Designing a minibinder against a C-type lectin domain-containing protein

Our target is a C-type lectin domain-containing protein from Pomacea canaliculata.

Here is its sequence: MNSVVLTAFAFLLLRECSGQYCRSLWTYYEGSCYIFVNENSNWHDSKSICETLRSHLVEVTSAAENNFVANIVKLHRVTSVWTGLQDFEEDGLFVFSSSLLPLQPTDYSHWQARQPDDGRGGEDCVEIYSSGEWNDNDCDDSRSYPLCEQL

And here is our starting minibinder: MKKLSIEQLKNLLEYYQDILEALEDKKEEGRKKLSKGEIKVFKKEYEQYKDFLTEEDRKRIEEYLSSDEVDNVIEYIKYAIRIIKRLLGM

The predicted pose of the binder on its target:
């Protein structure tokens, strides 16, 4: 058990060191590979698309990464992309859907003015605009686009 | 003629084996069709490497990718895996 875990961990480390580039269609940025999927979808379908591609919806943890994501949105001339942040378990408590880590007050964020709001319209999912600003939106809204991230 | 390195082929093999697993899971969950987004990505990936293939391989793959049915895309991925293994001498 520990030997299998250590072997898998060592394999992941070796892959990361040797794989500083991405497959075709994926864009490298600071240790991760990203793909924009040019088909607007709701959050649930976007998450499923990224999972089919053995990836996850983008999880932004720094200003540099946020600027990179904003540039992707601008490049593709769309309104926004979905991120992995959602508040399914507790309204207003956002959680990264892949890492399962809650967004802490001290973590990087770039909320639009007066966001996130206290709306009681159900589950909210976070999208990023071309400005780099974050918006919590109805997860069933289908006007945003998948942006997938893979280590 | 462009060549893929042994390391590139091994990485691609691992990727398509992972994709196959994801597609088989979706099939087991009862899904019959892939989304337009998934199909767009798979078609764009094929366009990146189709010039390295024989005419016979291109024809076969394009038949599979003319459909959004999960079963047809699974056959495409299996076919791609077979090609990669052949190039690796496996």
């Amino acid at each position: 058990m520990n030997s299998v875990v250590l072997t898998a961990f060592a394999f992941l480390l070796l892959r990361e060191c040797s794989g500083q580039y991405c497959r075709s269609l994926w864009t490298y940025y600071e240790g991760s590979c990203y793909i924009f999927v040019n088909e607007n979808s709701n959050w649930h379908d976007s998450k499923s698309i990224c999972e089919t591609l053995r990836s996850h919806l983008v999880e932004v943890t720094s200003a540099a990464e946020n600027n990179f994501v904003a540039n992707i949105v601008k490049l593709h001339r769309v309104t926004s992309v979905w991120t992995g942040l959602q508040d399914f378990e507790e309204d207003g408590l956002f959680v990264f859907s892949s890492s399962l880590l809650p967004l802490q007050p001290t973590d990087y964020s770039h909320w639009q003015a007066r966001q996130p709001d206290d709306g009681r319209g159900g589950e909210d999912c976070v999208e990023i605009y071309s400005s780099g600003e974050w918006n919590d939106n109805d997860c069933d809204d289908s006007r945003s686009y998948p942006l997938c991230e893979q280590l | 003629m462009k060549k893929l390195s042994i390391e590139q082929l091994k990485n691609l093999l691992e990727y398509y084996q992972d994709i196959l697993e994801a597609l088989e899971d979706k099939k087991e969950e009862g899904r019959k069709k892939l989304s337009k987004g998934e199909i767009k990505v798979f078609k764009k990936e094929y366009e990146q490497y189709k010039d390295f293939l024989t005419e016979e391989d291109r024809k076969r793959i394009e038949e599979y990718l003319s459909s959004d049915e999960v079963d047809n895309v699974i056959e495409y991925i299996k076919y791609a895996i077979r090609i990669i293994k052949r190039l690796l001498g496996m």

No experiment stands behind what follows; the structures and the binding outcomes are all predictions.

Round 1. The thing to know about Ile19Arg + Arg31Lys is that it greatly weakens the predicted interaction. In the starting design, our first baseline, Ile19 on the binder's first helix rests against target Leu53, and Arg31, in a binder loop, hydrogen-bonds to target Ser48. The variant cannot be placed reliably on the target. A charged arginine is probably a poor partner for leucine, but we cannot divide the blame between two mutations.

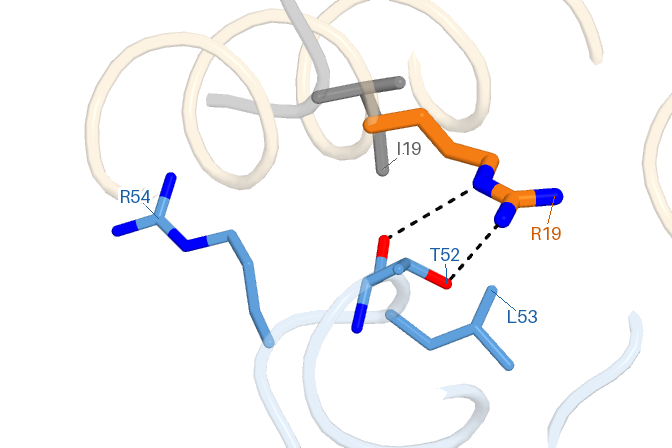
Ile19Arg near target Thr52, Leu53 and Arg54, with the old side chain gray, the new one orange and the target's residues blue. Only one of the repeated predictions is pictured each time, with dashes for its possible hydrogen bonds; the text goes by what most predictions agree on, which may be fewer bonds.

Round 2. The binder bearing Asn11Asp is predicted to outperform the baseline. Asn11, on the first helix, only grazes target Tyr21, while the aspartate grazes Arg23 in a target loop. A negative charge near that arginine plausibly helps, although the contact is faint. We carry Asp11 forward in a new baseline.

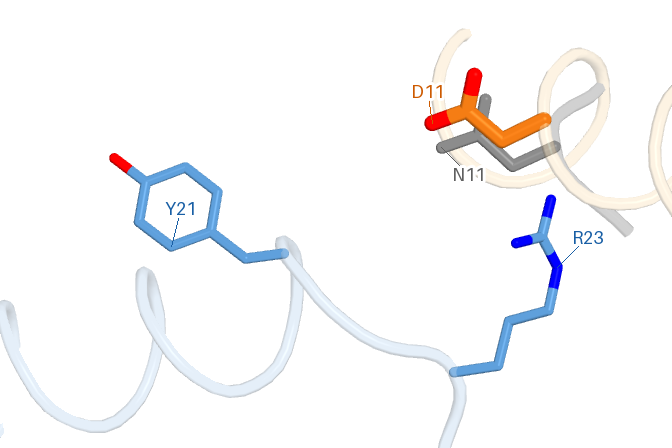
Asn11Asp with target Tyr21 and Arg23.

Round 3. After Tyr79Phe, the binder likely binds as before. This position lies on the binder's fourth helix, and neither ring makes lasting contact with the target, so the lost hydroxyl seems to matter little. We keep the tyrosine.

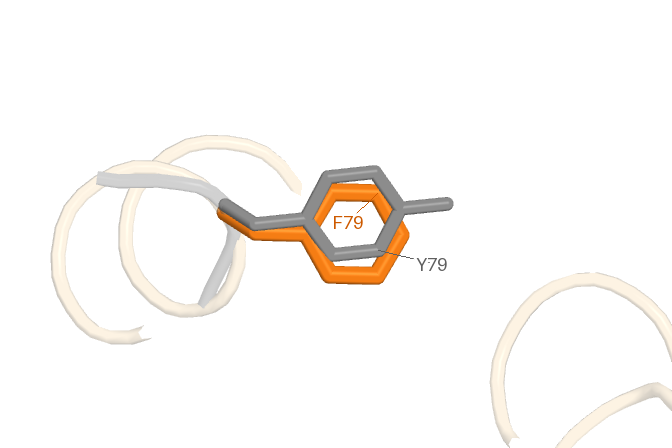
Tyr79Phe, with the old binder overlaid on the new pose and no target residue close enough to draw.

Round 4. The complex with the Asp11Glu + Ile19Glu variant is predicted to hold together far less tightly than the baseline. We lengthen the acid near target Arg23 and put a charge where isoleucine met target Leu53, and no dependable binding arrangement emerges. Position 19 is again a suspect, though again it has not changed alone.

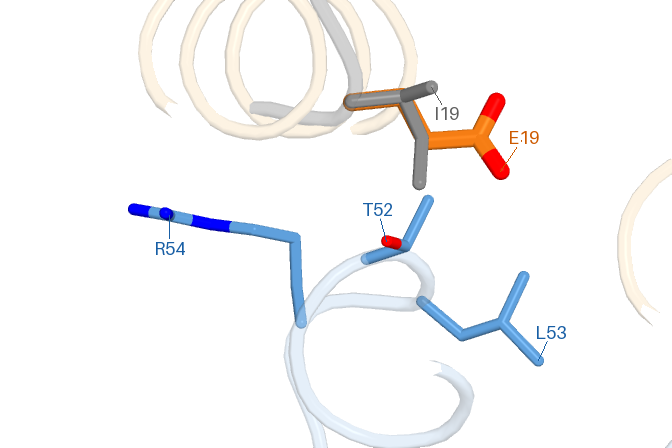
Ile19Glu overlaid on the earlier pose, near target Thr52, Leu53 and Arg54.

Round 5. Lys44Phe, when placed in the baseline, shifts predicted binding very unfavorably. Lys44, on the binder's second helix, lies against Leu25 in a target loop. You might expect phenylalanine to suit a leucine, yet the variant's position on the target becomes uncertain. Perhaps the rigid ring is hard to accommodate, but the contacts do not tell us.

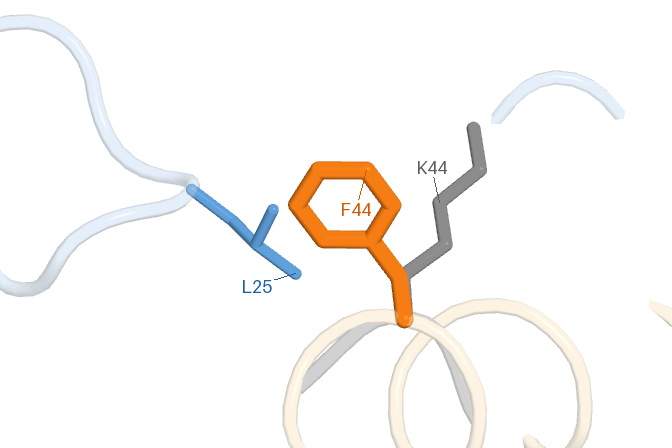
Lys44Phe overlaid on the earlier pose, beside target Leu25.

Round 6. The thing to know about Ile19Lys is that it sharply weakens the predicted interaction. Now position 19 changes by itself, and trading away the isoleucine that meets target Leu53 is enough to leave the docking unresolved. I infer that a long, charged side chain fits poorly in this nonpolar spot, which agrees with the arginine and glutamate variants.

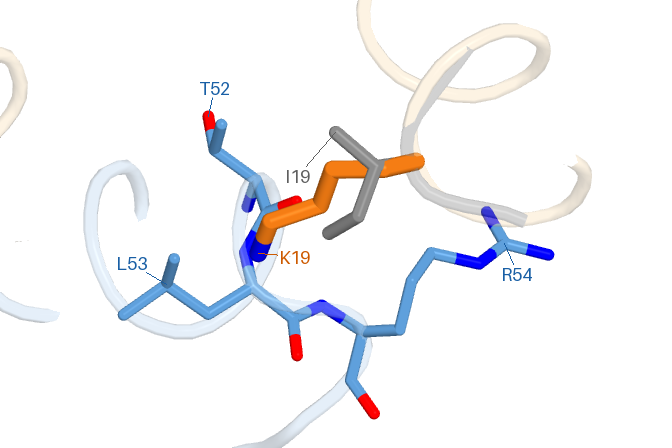
Ile19Lys overlaid on the earlier pose, near target Thr52, Leu53 and Arg54.

Round 7. The binder bearing Val41Phe is predicted to underperform the baseline by a wide margin. Val41, on the second helix, nestles among target Ile35, Val37 and Leu53. Phenylalanine keeps only Val37 and reaches target Ile49 as the binder shifts. Binder Asp11 and Glu14 gain contacts with target Ser24 and Arg23, respectively, but binder Tyr15 leaves Arg23, and binder Lys26 loses hydrogen bonds to the target's Ser48 backbone and Thr52. The ring seems too large for this hydrophobic patch.

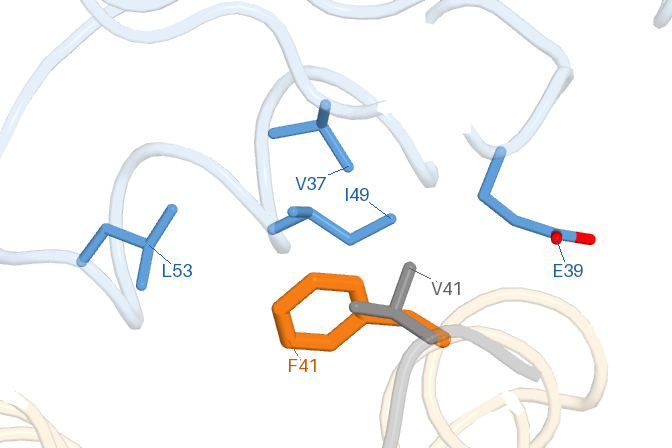
Val41Phe with target Val37, Glu39, Ile49 and Leu53, the old binder overlaid on the new pose.

Round 8. After Tyr15Asp, the binder likely binds much more loosely. Tyr15, on the first helix, leans on target Arg23; aspartate keeps that contact and adds a salt bridge. But the binder moves. Its Ser35 and Gly37 gain hydrogen bonds to target Glu39, while its Ile19, Glu21 and Ala22 lose their respective contacts with target Leu53, Arg54 and Thr52. The large ring may help seat the helix in a way that one charge pair cannot.

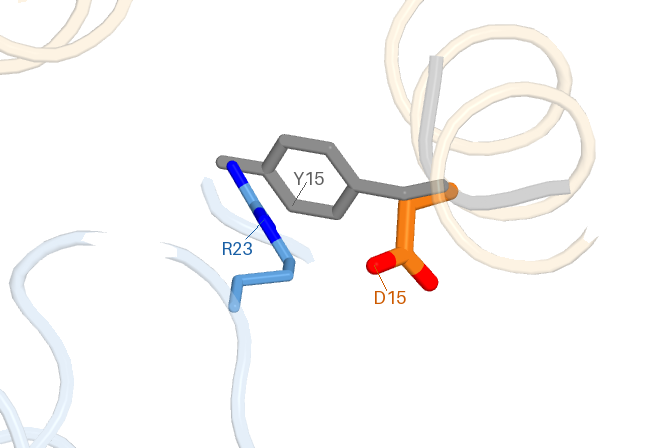
Tyr15Asp beside target Arg23, the old binder overlaid on the new pose.

Round 9. The complex with the Val41Ala variant is predicted to be far less tight than the baseline, and its geometry is uncertain. Alanine presumably cannot fill the space that valine occupies among target Ile35, Val37 and Leu53. Take this together with phenylalanine, and the patch appears selective about size in both directions.

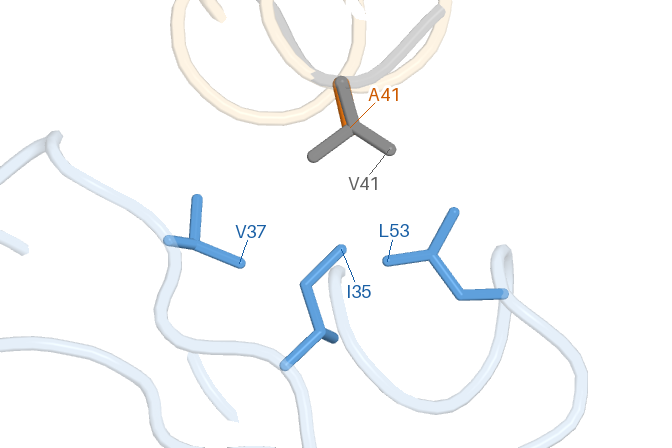
Val41Ala overlaid on the earlier pose, with target Ile35, Val37 and Leu53.

Round 10. Ile19Leu + Gly37Ser, when placed in the baseline, shifts predicted binding strongly for the worse, leaving no trustworthy placement. Both mutations look mild. Leucine keeps the nonpolar character facing target Leu53 but moves the branch point. Serine adds a side chain on the second helix, where glycine skims target Val37, Glu39 and Ile49. Either could spoil a close fit, and we cannot say which does.

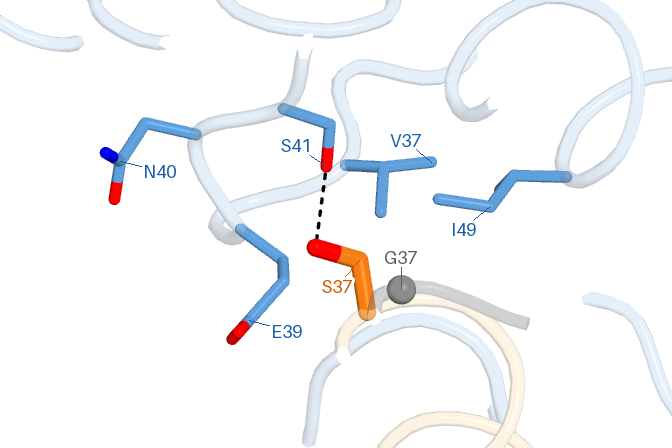
Gly37Ser with target Val37, Glu39, Asn40, Ser41 and Ile49.

Round 11. The thing to know about Lys26Ala is that it weakens the predicted interaction severely. From the first helix, Lys26 reaches a target helix, hydrogen-bonding to the backbone and side chain of Ser48 and to Thr52, which it also lies against. Alanine holds none of these contacts, so the lysine looks like a polar anchor.

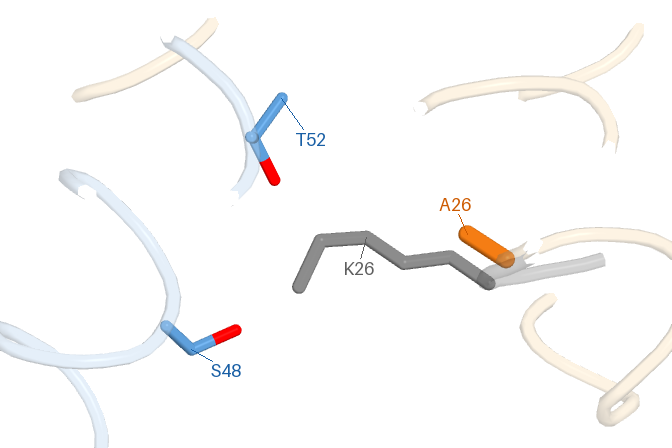
Lys26Ala with target Ser48 and Thr52.

Round 12. The binder bearing Glu38Lys is predicted to fall far short of the baseline. Glu38, on the second helix, presses against target Ile49 and Thr52 and hydrogen-bonds to the threonine. With lysine, the binder finds no convincing position. Reversing the charge replaces a hydrogen-bond acceptor with a donor, which probably upsets the polar arrangement around target Thr52.

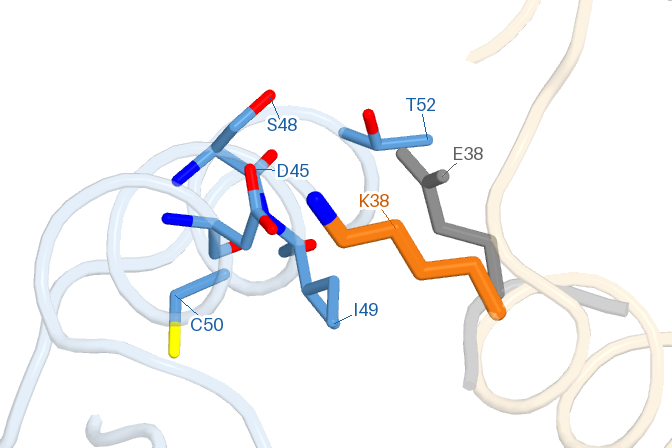
Glu38Lys overlaid on the earlier pose, with target Asp45, Ser48, Ile49, Cys50 and Thr52.

Round 13. After Gln8His, the binder likely binds about as well as before. Gln8, early in the first helix, brushes target Gln20, and histidine brushes target Tyr21 instead. The binder does shift, but such marginal contacts apparently count for little. The baseline keeps its glutamine.

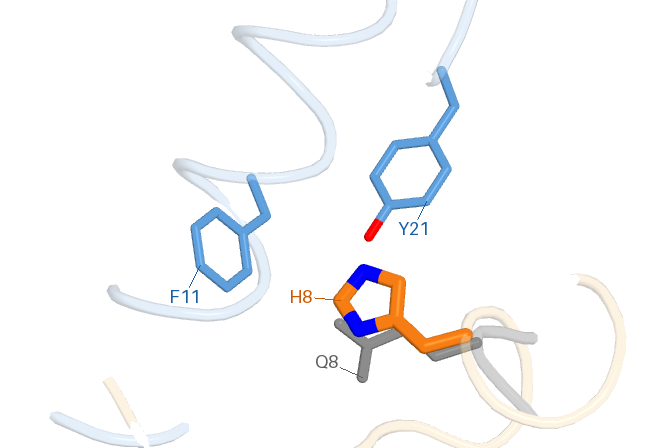
Gln8His with target Phe11 and Tyr21, the old binder overlaid on the new pose.

Round 14. The complex with the Glu45Met variant is predicted to be much less tight than the baseline. Glu45, on the second helix, sits against target Leu25, which methionine scarcely reaches. Binder Asp11 gains a salt bridge with target Arg23, but binder Ile19 loses target Leu53 and binder Val41 loses target Ile35. Those hydrophobic losses may account for the result, though why methionine causes them is unclear.

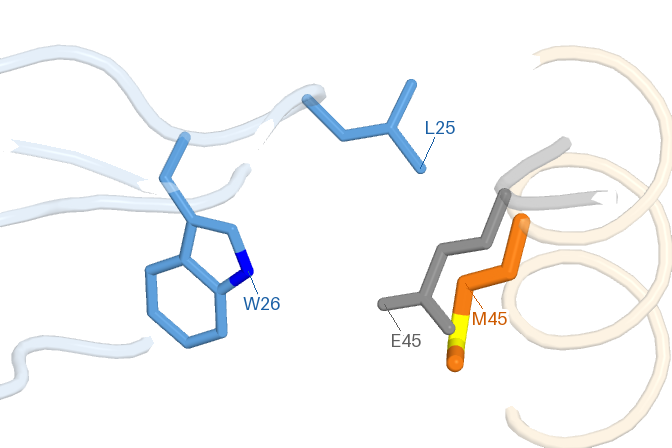
Glu45Met with target Leu25 and Trp26.

Round 15. Lys26Asp, when placed in the baseline, shifts predicted binding very unfavorably, and the docking becomes unreliable. Aspartate is short and cannot donate the hydrogen bonds that lysine offers target Ser48 and Thr52. Together with alanine, this suggests that the position needs both reach and a donor group.

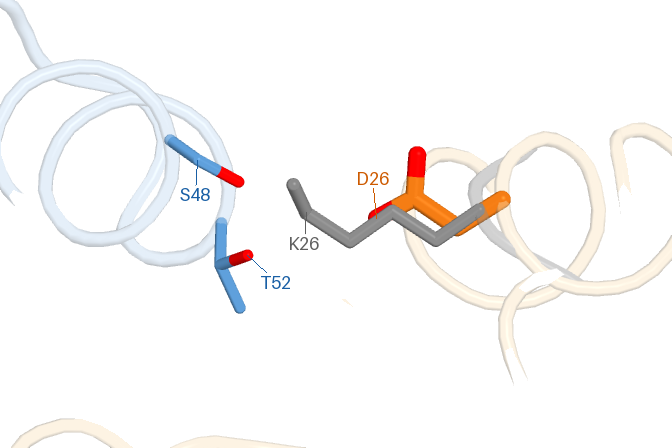
Lys26Asp overlaid on the earlier pose, with target Ser48 and Thr52.

Round 16. The thing to know about Asp18Ser is that it strengthens the predicted interaction. On the first helix, both the old aspartate and the new serine lie against Arg54 in a target loop. Giving up an acid beside an arginine might sound costly, but the baseline has no salt bridge between them. The small serine may simply fit better; the contacts do not settle it. Ser18 joins the baseline.

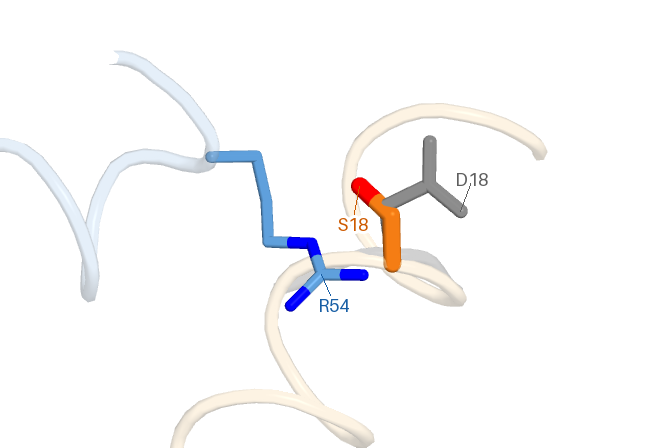
Asp18Ser beside target Arg54.

Round 17. The binder bearing Ile19Val + Lys44Glu is predicted to outperform the baseline. Valine gives up target Leu53 and only lightly meets target Thr52 and Arg54, while glutamate just grazes target Leu25. Meanwhile binder Tyr15 settles against target Leu53 and Arg54 and hydrogen-bonds to the Leu53 backbone. Binder Glu21 loses its salt bridge to Arg54, and binder Lys26 its packing against Thr52. Valine, branched like isoleucine but smaller, may make room for the tyrosine, but we cannot credit either mutation alone. Both go forward.

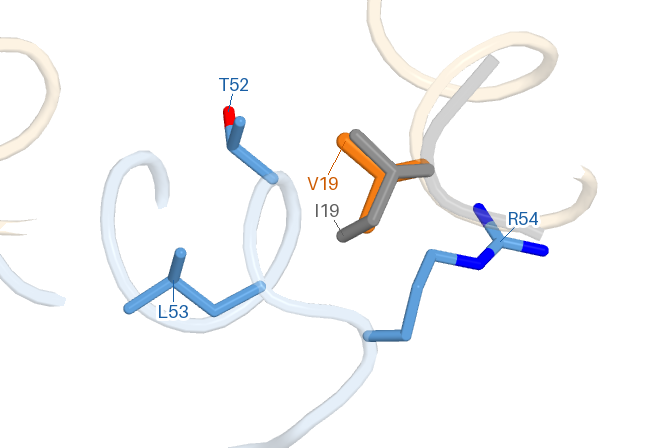
Ile19Val with target Thr52, Leu53 and Arg54.

Round 18. After Tyr15Leu, the binder likely binds far more loosely. Tyrosine spans target Arg23, Leu53 and Arg54; leucine keeps only Arg23 and has no hydroxyl to offer the Leu53 backbone. The binder shifts, its Lys26 gaining a salt bridge to target Glu51 and its Arg31 a hydrogen bond to target Thr52. It loses the salt bridge from its Asp11 to Arg23, and hydrogen bonds from its Ser18 to Arg54 and its Lys26 to the target's Ser48 backbone. As with aspartate, a smaller residue seems unable to seat the helix. We keep Tyr15.

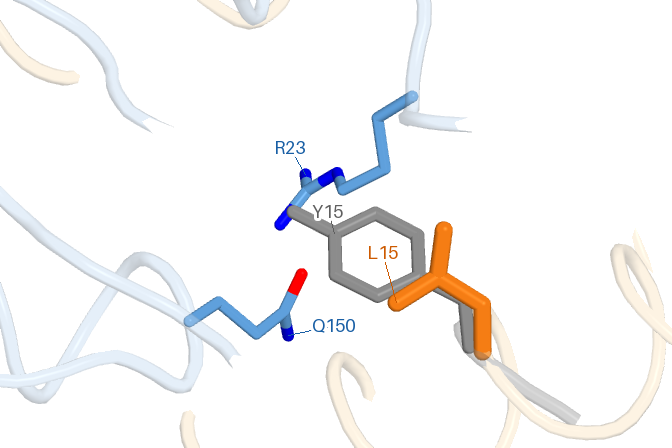
Tyr15Leu with target Arg23 and Gln150, the old binder overlaid on the new pose.

Our best design, then, carries Asn11Asp + Asp18Ser + Ile19Val + Lys44Glu. It is predicted to bind far better than the starting design, with a confidently modelled interface.

Here is its sequence: MKKLSIEQLKDLLEYYQSVLEALEDKKEEGRKKLSKGEIKVFKEEYEQYKDFLTEEDRKRIEEYLSSDEVDNVIEYIKYAIRIIKRLLGM

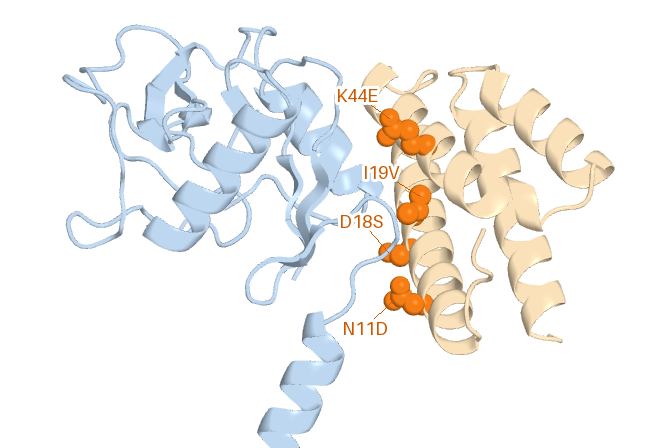
The whole final complex, with the target pale blue, the binder pale orange and the side chains that differ from the start as orange spheres.

So what does this target want? On the binder's second helix, the predictions favor a medium-sized hydrophobic residue, Val41, against target Ile35, Val37 and Leu53, with binder Phe42 alongside on target Thr52 and Leu53. They favor glutamate at binder position 38, against target Ile49 and Thr52, and at 45, against target Leu25. Binder Lys40 and Gln48, never varied, add polar contacts with target Asn38 and Glu39, and with target Ser24, respectively.

On the first helix, the predictions favor Tyr15 spanning target Arg23, Leu53 and Arg54, and Lys26 donating hydrogen bonds to target Ser48 and Thr52. Around these they favor aspartate at 11, paired with target Arg23; serine at 18, hydrogen-bonded to target Arg54; and a compact, branched, nonpolar residue at 19, where valine is tested only alongside Glu44.

They argue against long charged side chains at binder position 19, smaller residues at 15 or 26, a size change at 41, a charge reversal at 38, and phenylalanine at 44 or methionine at 45. And they argue against judging a mutation by one new salt bridge, because what the rest of the interface loses can outweigh it.